Interviewer: The target is the DUF7716 domain-containing protein from Paracoccus zhejiangensis: MIISEVLADPTAYLWKDALFAEPVKPLTAETPCMVHDPNDVEDDELDLPNAVVEAGFDYVIAMQTVQSIVENARLQGRGDSLEDRLRALNFYLENDAFITF

The starting antibody Fv, numbered sequentially along each chain, is: VH: DVQLQESGPSLVKPSQTLSLTCSVTGDSAYDFEASWIRKFPGNRLEYMGYVKFYKRKSYNPSLKSRISITRDTSKNQYYLDLNSVTTEDTATYYCANFFLTYWGQGTLVTVSA VL: DIVLTQSPATLSVTPGNSVSLSCRASQSVIGNLHWYQQKSHESPRLLIKYATTLDSGIPSRFSGSGSGTDFTLSINSVETEDFGMYFCQQAQETPYTFGGGTKLEIK

This is the structural model for those sequences.
């Protein structure tokens, strides 16, 4: 799947799962990704689920945080467009803070 | 369903390292991203920091370089180390998830000679 | 750091009356403001998330309002079980910070 599909409706995914994606910065709408159980692992220090390793993806963020990022954008009247959601996600990843529009 | 429980010494001498363990039971798929919070006498709460997946972590600047938060997923445990403690570090220490929706019971640590 | 100022420090109320607790942030937290209750010998309990949303299982006599820098927790018809400490907490940016708390006590 790609980032734009996840950002279109983050609530369609389990809040306890995590987003894994191709290790690029910044993320783009077309960046390959998956949503997967982060606990499907054997070793917590280097842990990536087998499916994530096979795809060549890295951990990005918890889905609960993706849902919060989109809700934060909506509270500012900016959460309806993919462009704003992606900008908000990339800002959070870089700054550990919600974007102010 | 997740339960968090703090454990460790209730009394620590000044200049020593305070070390606490947070044990997580229940749904292990729940957010592995843990936080530590402390409550001082007088009901003041301080967010100490967090550890996220893959060793991502952040510490409150007020604790400078005295703090270390680590995890061991194979044991479902999270650890707080606070170095060079003083009597001002006397507080009830809580572990919680990153979003602070689930809290442990808290453990009182007294720093006294 | 974002400083949260809660007022009043202590609020005395007769059960059945309504109260409002204030939390003011030193800079905008948008709607990333949460309210917790802490009774004696208990852990903090989330009441309200994102300024206005009741957490699951919280009685409807609790409500939250505000955005930006000024926030209010309201308790309609206070019950004896509501006495204790109330804290606001900002989740806009790390380090997350708490207000100094409001003690709700019986008049």

Designer: All structures and binding effects here are computational predictions, with no experimental measurements behind them.

Interviewer: What does VH F53S do?

Designer: It is predicted to be harmful, so the starting design remains the baseline. In CDR-H2, F53 rests against target P38 and Y59, whereas the serine mutant cannot be placed reliably. Serine is probably too small and polar for that patch.

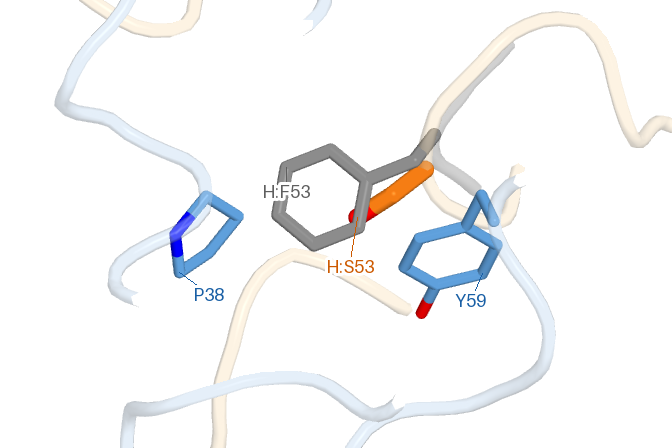
VH F53S is shown with the old side chain in gray, the new one in orange, and target P38 and Y59 in blue. These views use one predicted model apiece and draw its polar contacts as dashes; the text follows the consensus of the predictions, so the two can differ.

Interviewer: And VH T101E?

Designer: It is expected to enhance affinity and becomes the baseline. This CDR-H3 threonine has no consistent target contact, and glutamate only grazes target Q64. The pose shifts, and VH T73 loses its hydrogen bond to target D44, so the contacts don't explain the gain.

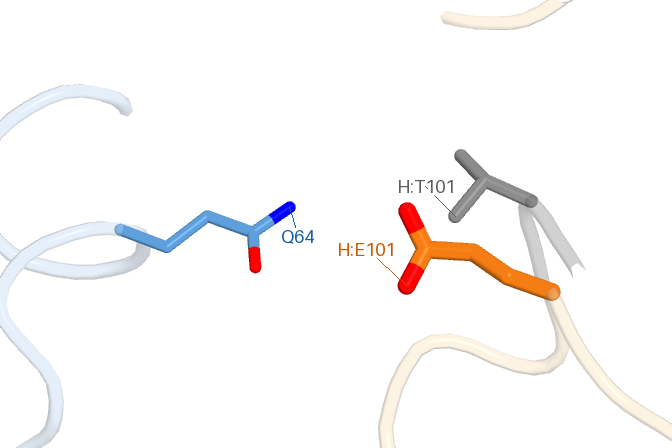
VH T101E is shown with target Q64.

Interviewer: What about VH E33N/VL Y96W?

Designer: That pair is predicted to be very harmful and is dropped. In the baseline, VH E33 in CDR-H1 hydrogen-bonds to target Y59, while VL Y96 in CDR-L3 brushes target Y92. The mutant has no dependable pose, and neither mutation can be blamed alone.

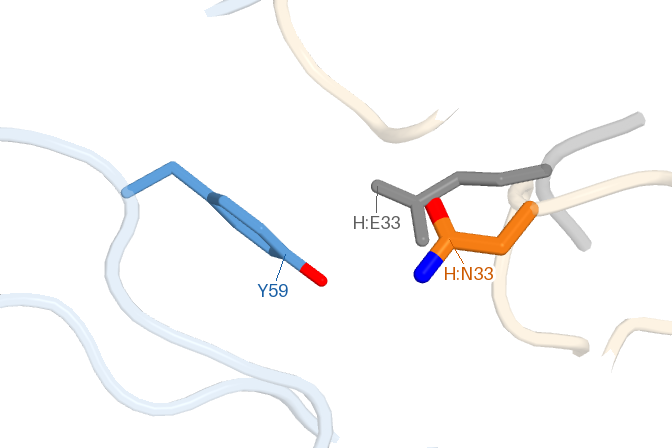
VH E33N is shown with target Y59.

Interviewer: How does VL T94R fare?

Designer: It is expected to reduce affinity, so threonine stays. This CDR-L3 residue lightly touches target D96. Arginine might seem a natural partner for aspartate, but the mutant's placement is uncertain, perhaps because the long side chain lacks room.

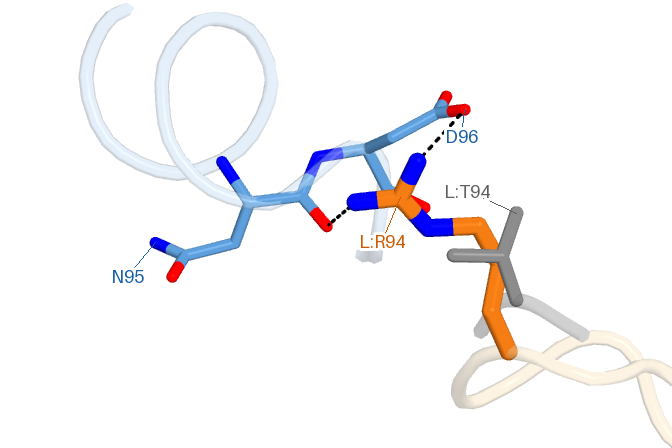
VL T94R is shown with target N95 and D96.

Interviewer: What happens with VH F32N/VL N32E?

Designer: This mutant is predicted to be very helpful and becomes the baseline. In CDR-H1, VH F32 has no stable contact, whereas asparagine hydrogen-bonds to target N39. In CDR-L1, VL E32 keeps the contact with target F98 and adds a hydrogen bond to target N72. VL I30 and Q92 also engage N72, although VH E33 loses its bond to target Y59. Better pairing with the two target asparagines plausibly explains the gain, but the mutations share the credit.

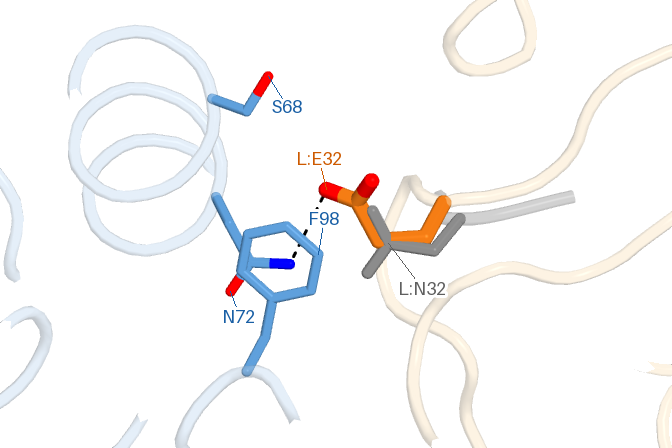
VL N32E is shown with target S68, N72 and F98.

Interviewer: And VH Y54G/VL I30L?

Designer: They are expected to reduce affinity sharply, so the baseline stands. In CDR-H2, glycine gives up the tyrosine's contacts with target D47 and Y59. In CDR-L1, leucine keeps target Q76 but loses N72. VL T94 gains contact with target D96, apparently too little to compensate.

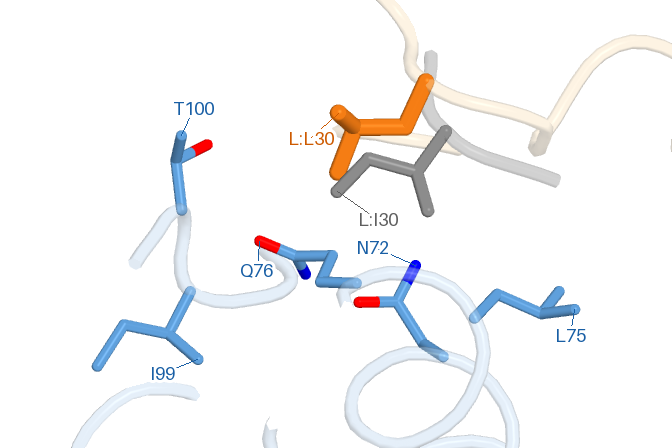
VL I30L is shown with target N72, L75, Q76, I99 and T100.

Interviewer: What comes of VH A29L/VL G31P?

Designer: The pair is predicted to be harmful and is set aside. VL G31 in CDR-L1 only skims target L75, while proline settles against both N72 and L75. But leucine in CDR-H1 loses the alanine's contacts with target W15 and K16, and neighboring VH S28 loses its backbone bond to target N39. Other contacts come and go, so crowding of that loop is just one possible cause.

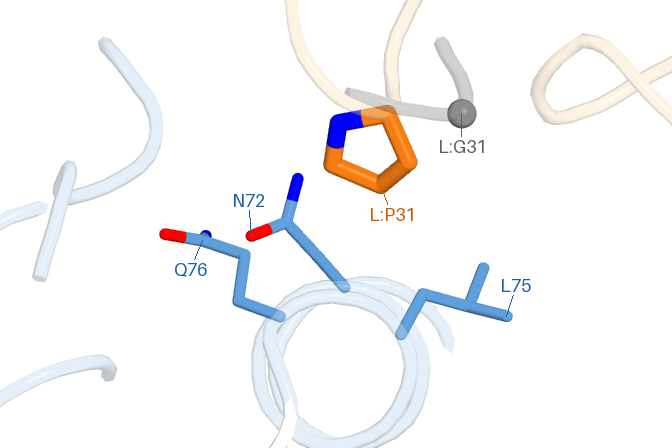
VL G31P is shown with target N72, L75 and Q76.

Interviewer: How about VH F98H/VL Q92R?

Designer: This mutant is predicted to be very harmful, and neither mutation is kept. VH F98 in CDR-H3 hardly reaches target Y92, but VL Q92 in CDR-L3 hydrogen-bonds to target N72 and the backbone of target F98. No trustworthy pose emerges afterward. Arginine may disrupt those bonds, though the histidine could also matter.

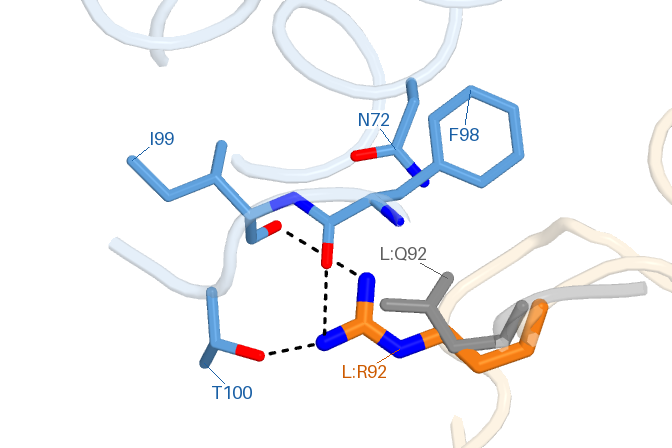
VL Q92R is shown with target N72, F98, I99 and T100.

Interviewer: What does VH K52D/Y54G do?

Designer: It is expected to enhance affinity and becomes the baseline. In CDR-H2, K52 only brushes target A62 and T65, whereas aspartate lies against target Y59. G54 loses target D47 and retains just a light touch on Y59. Meanwhile, VH F53 gains target F20 and L48, and VH N32 gains target P38. The smaller residues may let their neighbors settle closer. Y54G also appears in the unfavorable pair with VL I30L, so its own effect is unresolved.

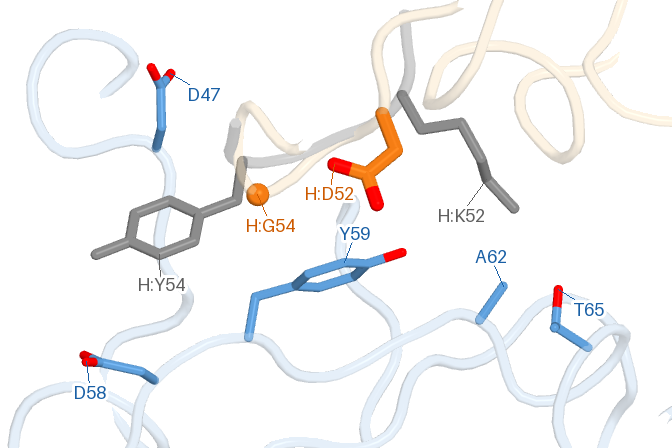
VH K52D/Y54G is shown with target D47, D58, Y59, A62 and T65.

Interviewer: And VH S58K/VL I30P?

Designer: That combination is expected to reduce affinity greatly and is discarded. At VH 58 in CDR-H2, serine and lysine both just graze target D96. VL P30 keeps target Q76 but trades N72 and L75 for T100. Despite gains elsewhere, VL Q92 loses its bond to target N72, and VH R56 its bond to the target Y92 backbone. A looser hold around N72 may contribute.

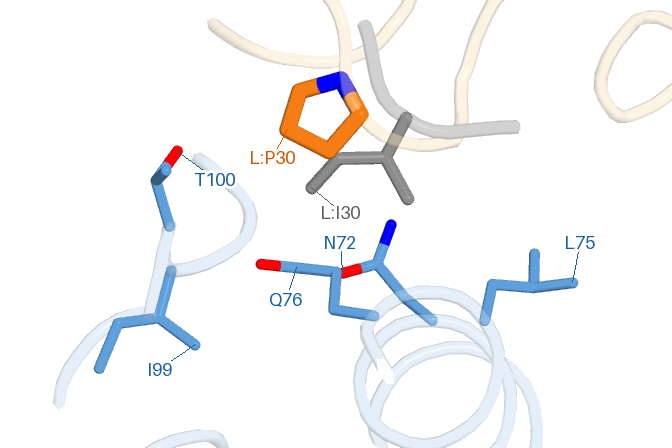
VL I30P is shown with target N72, L75, Q76, I99 and T100.

Interviewer: What about VH A29G/S58T?

Designer: It is predicted to be harmful, leaving the baseline unchanged. Threonine turns a faint contact with target D96 into a hydrogen bond, and VH K55 gains a salt bridge to target D47. However, glycine scarcely reaches target W15 and K16, VH N32 loses target P38 and N39, and VL T94 loses a backbone bond to D96. Alanine's methyl group may help seat CDR-H1.

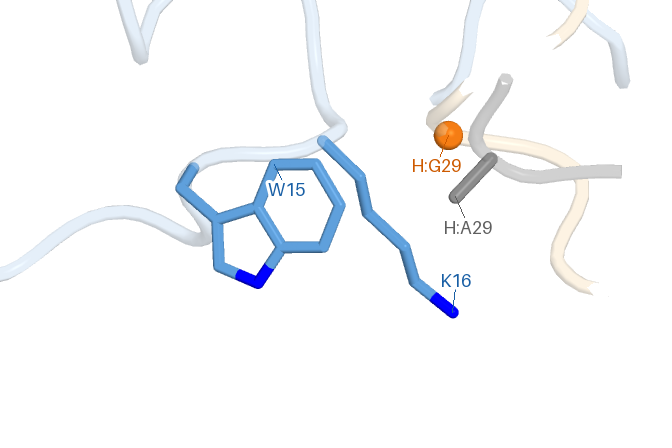
VH A29G is shown with target W15 and K16.

Interviewer: How does VH S28D turn out?

Designer: It is expected to reduce affinity, so serine stays. The serine's backbone hydrogen-bonds to target N39, while aspartate merely skims target K16. VH A29 also loses K16, and VH N32 loses target P38. The added charge seems to unsettle CDR-H1 without earning a salt bridge.

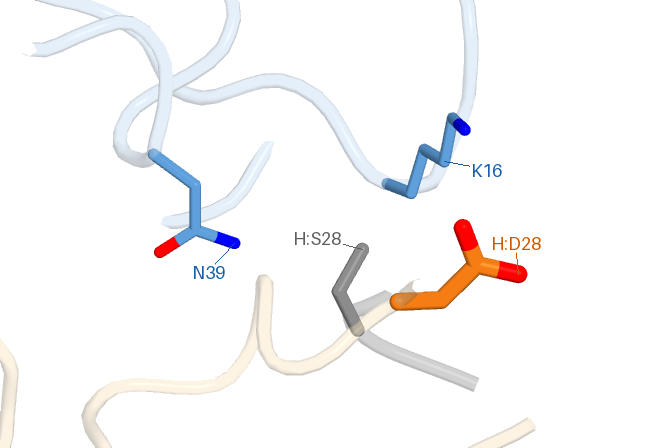
VH S28D is shown with target K16 and N39.

Interviewer: And VH F53A?

Designer: That mutation is predicted to be harmful and is not kept. Phenylalanine spans target F20, P38, L48 and Y59, while alanine reaches only Y59. The lost hydrophobic contact probably outweighs a new salt bridge between VH K55 and target D47.

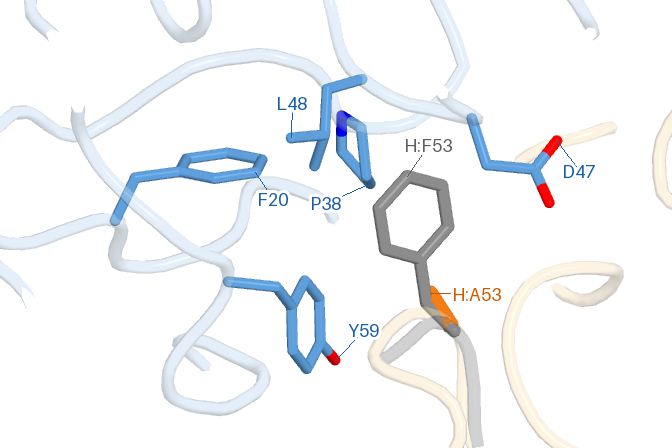
VH F53A is shown with target F20, P38, D47, L48 and Y59.

Interviewer: What about VH F53L?

Designer: It is predicted to be harmless, with no clear gain, so the baseline keeps phenylalanine. Leucine also retains only target Y59, so the contacts don't explain why it fares better than alanine. Its greater hydrophobic bulk may be enough.

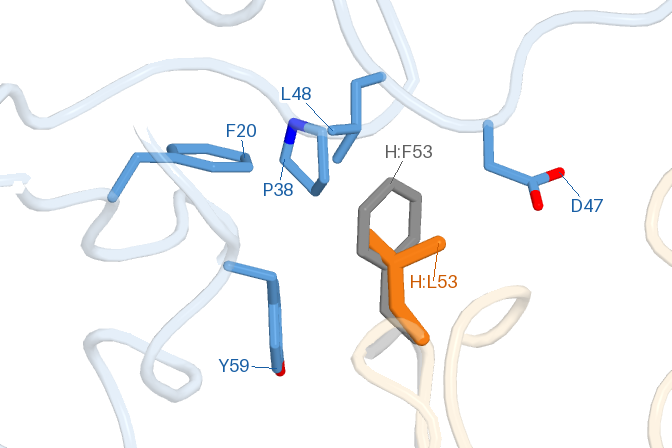
VH F53L is shown with target F20, P38, D47, L48 and Y59.

Interviewer: What happens with VL E32P/Q92G?

Designer: The pair is expected to reduce affinity substantially and is rejected. Both positions lose their hydrogen bonds to target N72. Proline still leans on target F98, but glycine loses the bonds to its backbone. VH S28, N32 and F53 lose contacts too, suggesting that this VL network helps position the whole Fv.

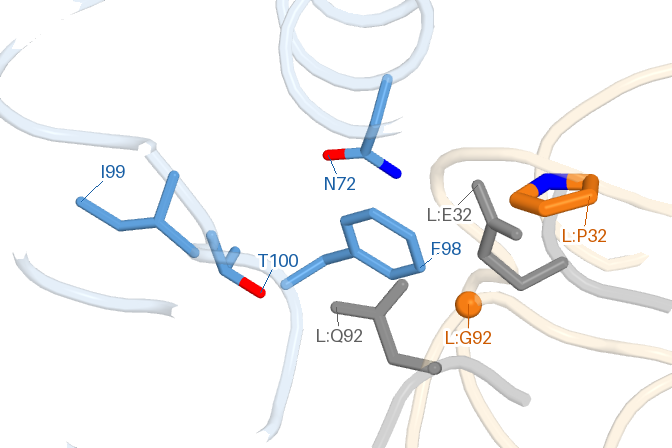
VL E32P/Q92G is shown with target N72, F98, I99 and T100.

Interviewer: Which design is best overall?

Designer: The one with VH F32N/K52D/Y54G/T101E and VL N32E. Together these are expected to enhance affinity greatly over the start, and the interface is modelled with confidence. Its sequence is: VH: DVQLQESGPSLVKPSQTLSLTCSVTGDSAYDNEASWIRKFPGNRLEYMGYVDFGKRKSYNPSLKSRISITRDTSKNQYYLDLNSVTTEDTATYYCANFFLEYWGQGTLVTVSA VL: DIVLTQSPATLSVTPGNSVSLSCRASQSVIGELHWYQQKSHESPRLLIKYATTLDSGIPSRFSGSGSGTDFTLSINSVETEDFGMYFCQQAQETPYTFGGGTKLEIK

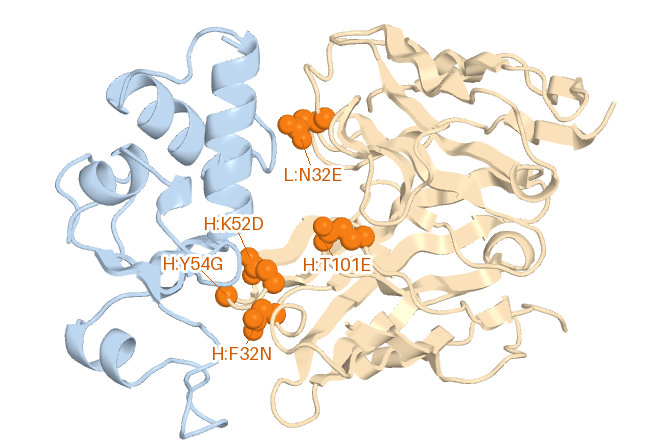
The final complex is shown with the target in pale blue, the binder in pale orange, and side chains that differ from the start as orange spheres.

Interviewer: What does this target want from a binder?

Designer: In VL, the predictions favor polar partners for target N72, supplied by E32 and Q92, with Q92 also bonding to the target F98 backbone. They favor the branched, hydrophobic VL I30 against target N72, L75 and Q76, and the compact VL T94 beside target D96.

In VH, they favor S28 and N32 bonding to target N39, a small A29 against target W15 and K16, and a sizeable hydrophobic residue at 53, either phenylalanine or leucine, between D52 and G54. VH Y50 and R56 engage target D96, and VH F99 covers target Q64 and T65, though no mutant tests those three. VH E101 is favored without a clear contact explanation.

The predictions argue against serine or alanine at VH 53, aspartate at VH 28 and arginine at VL 94. Replacing VH A29, VL I30 or VL Q92 also looks unfavorable, although that evidence comes only from paired mutations.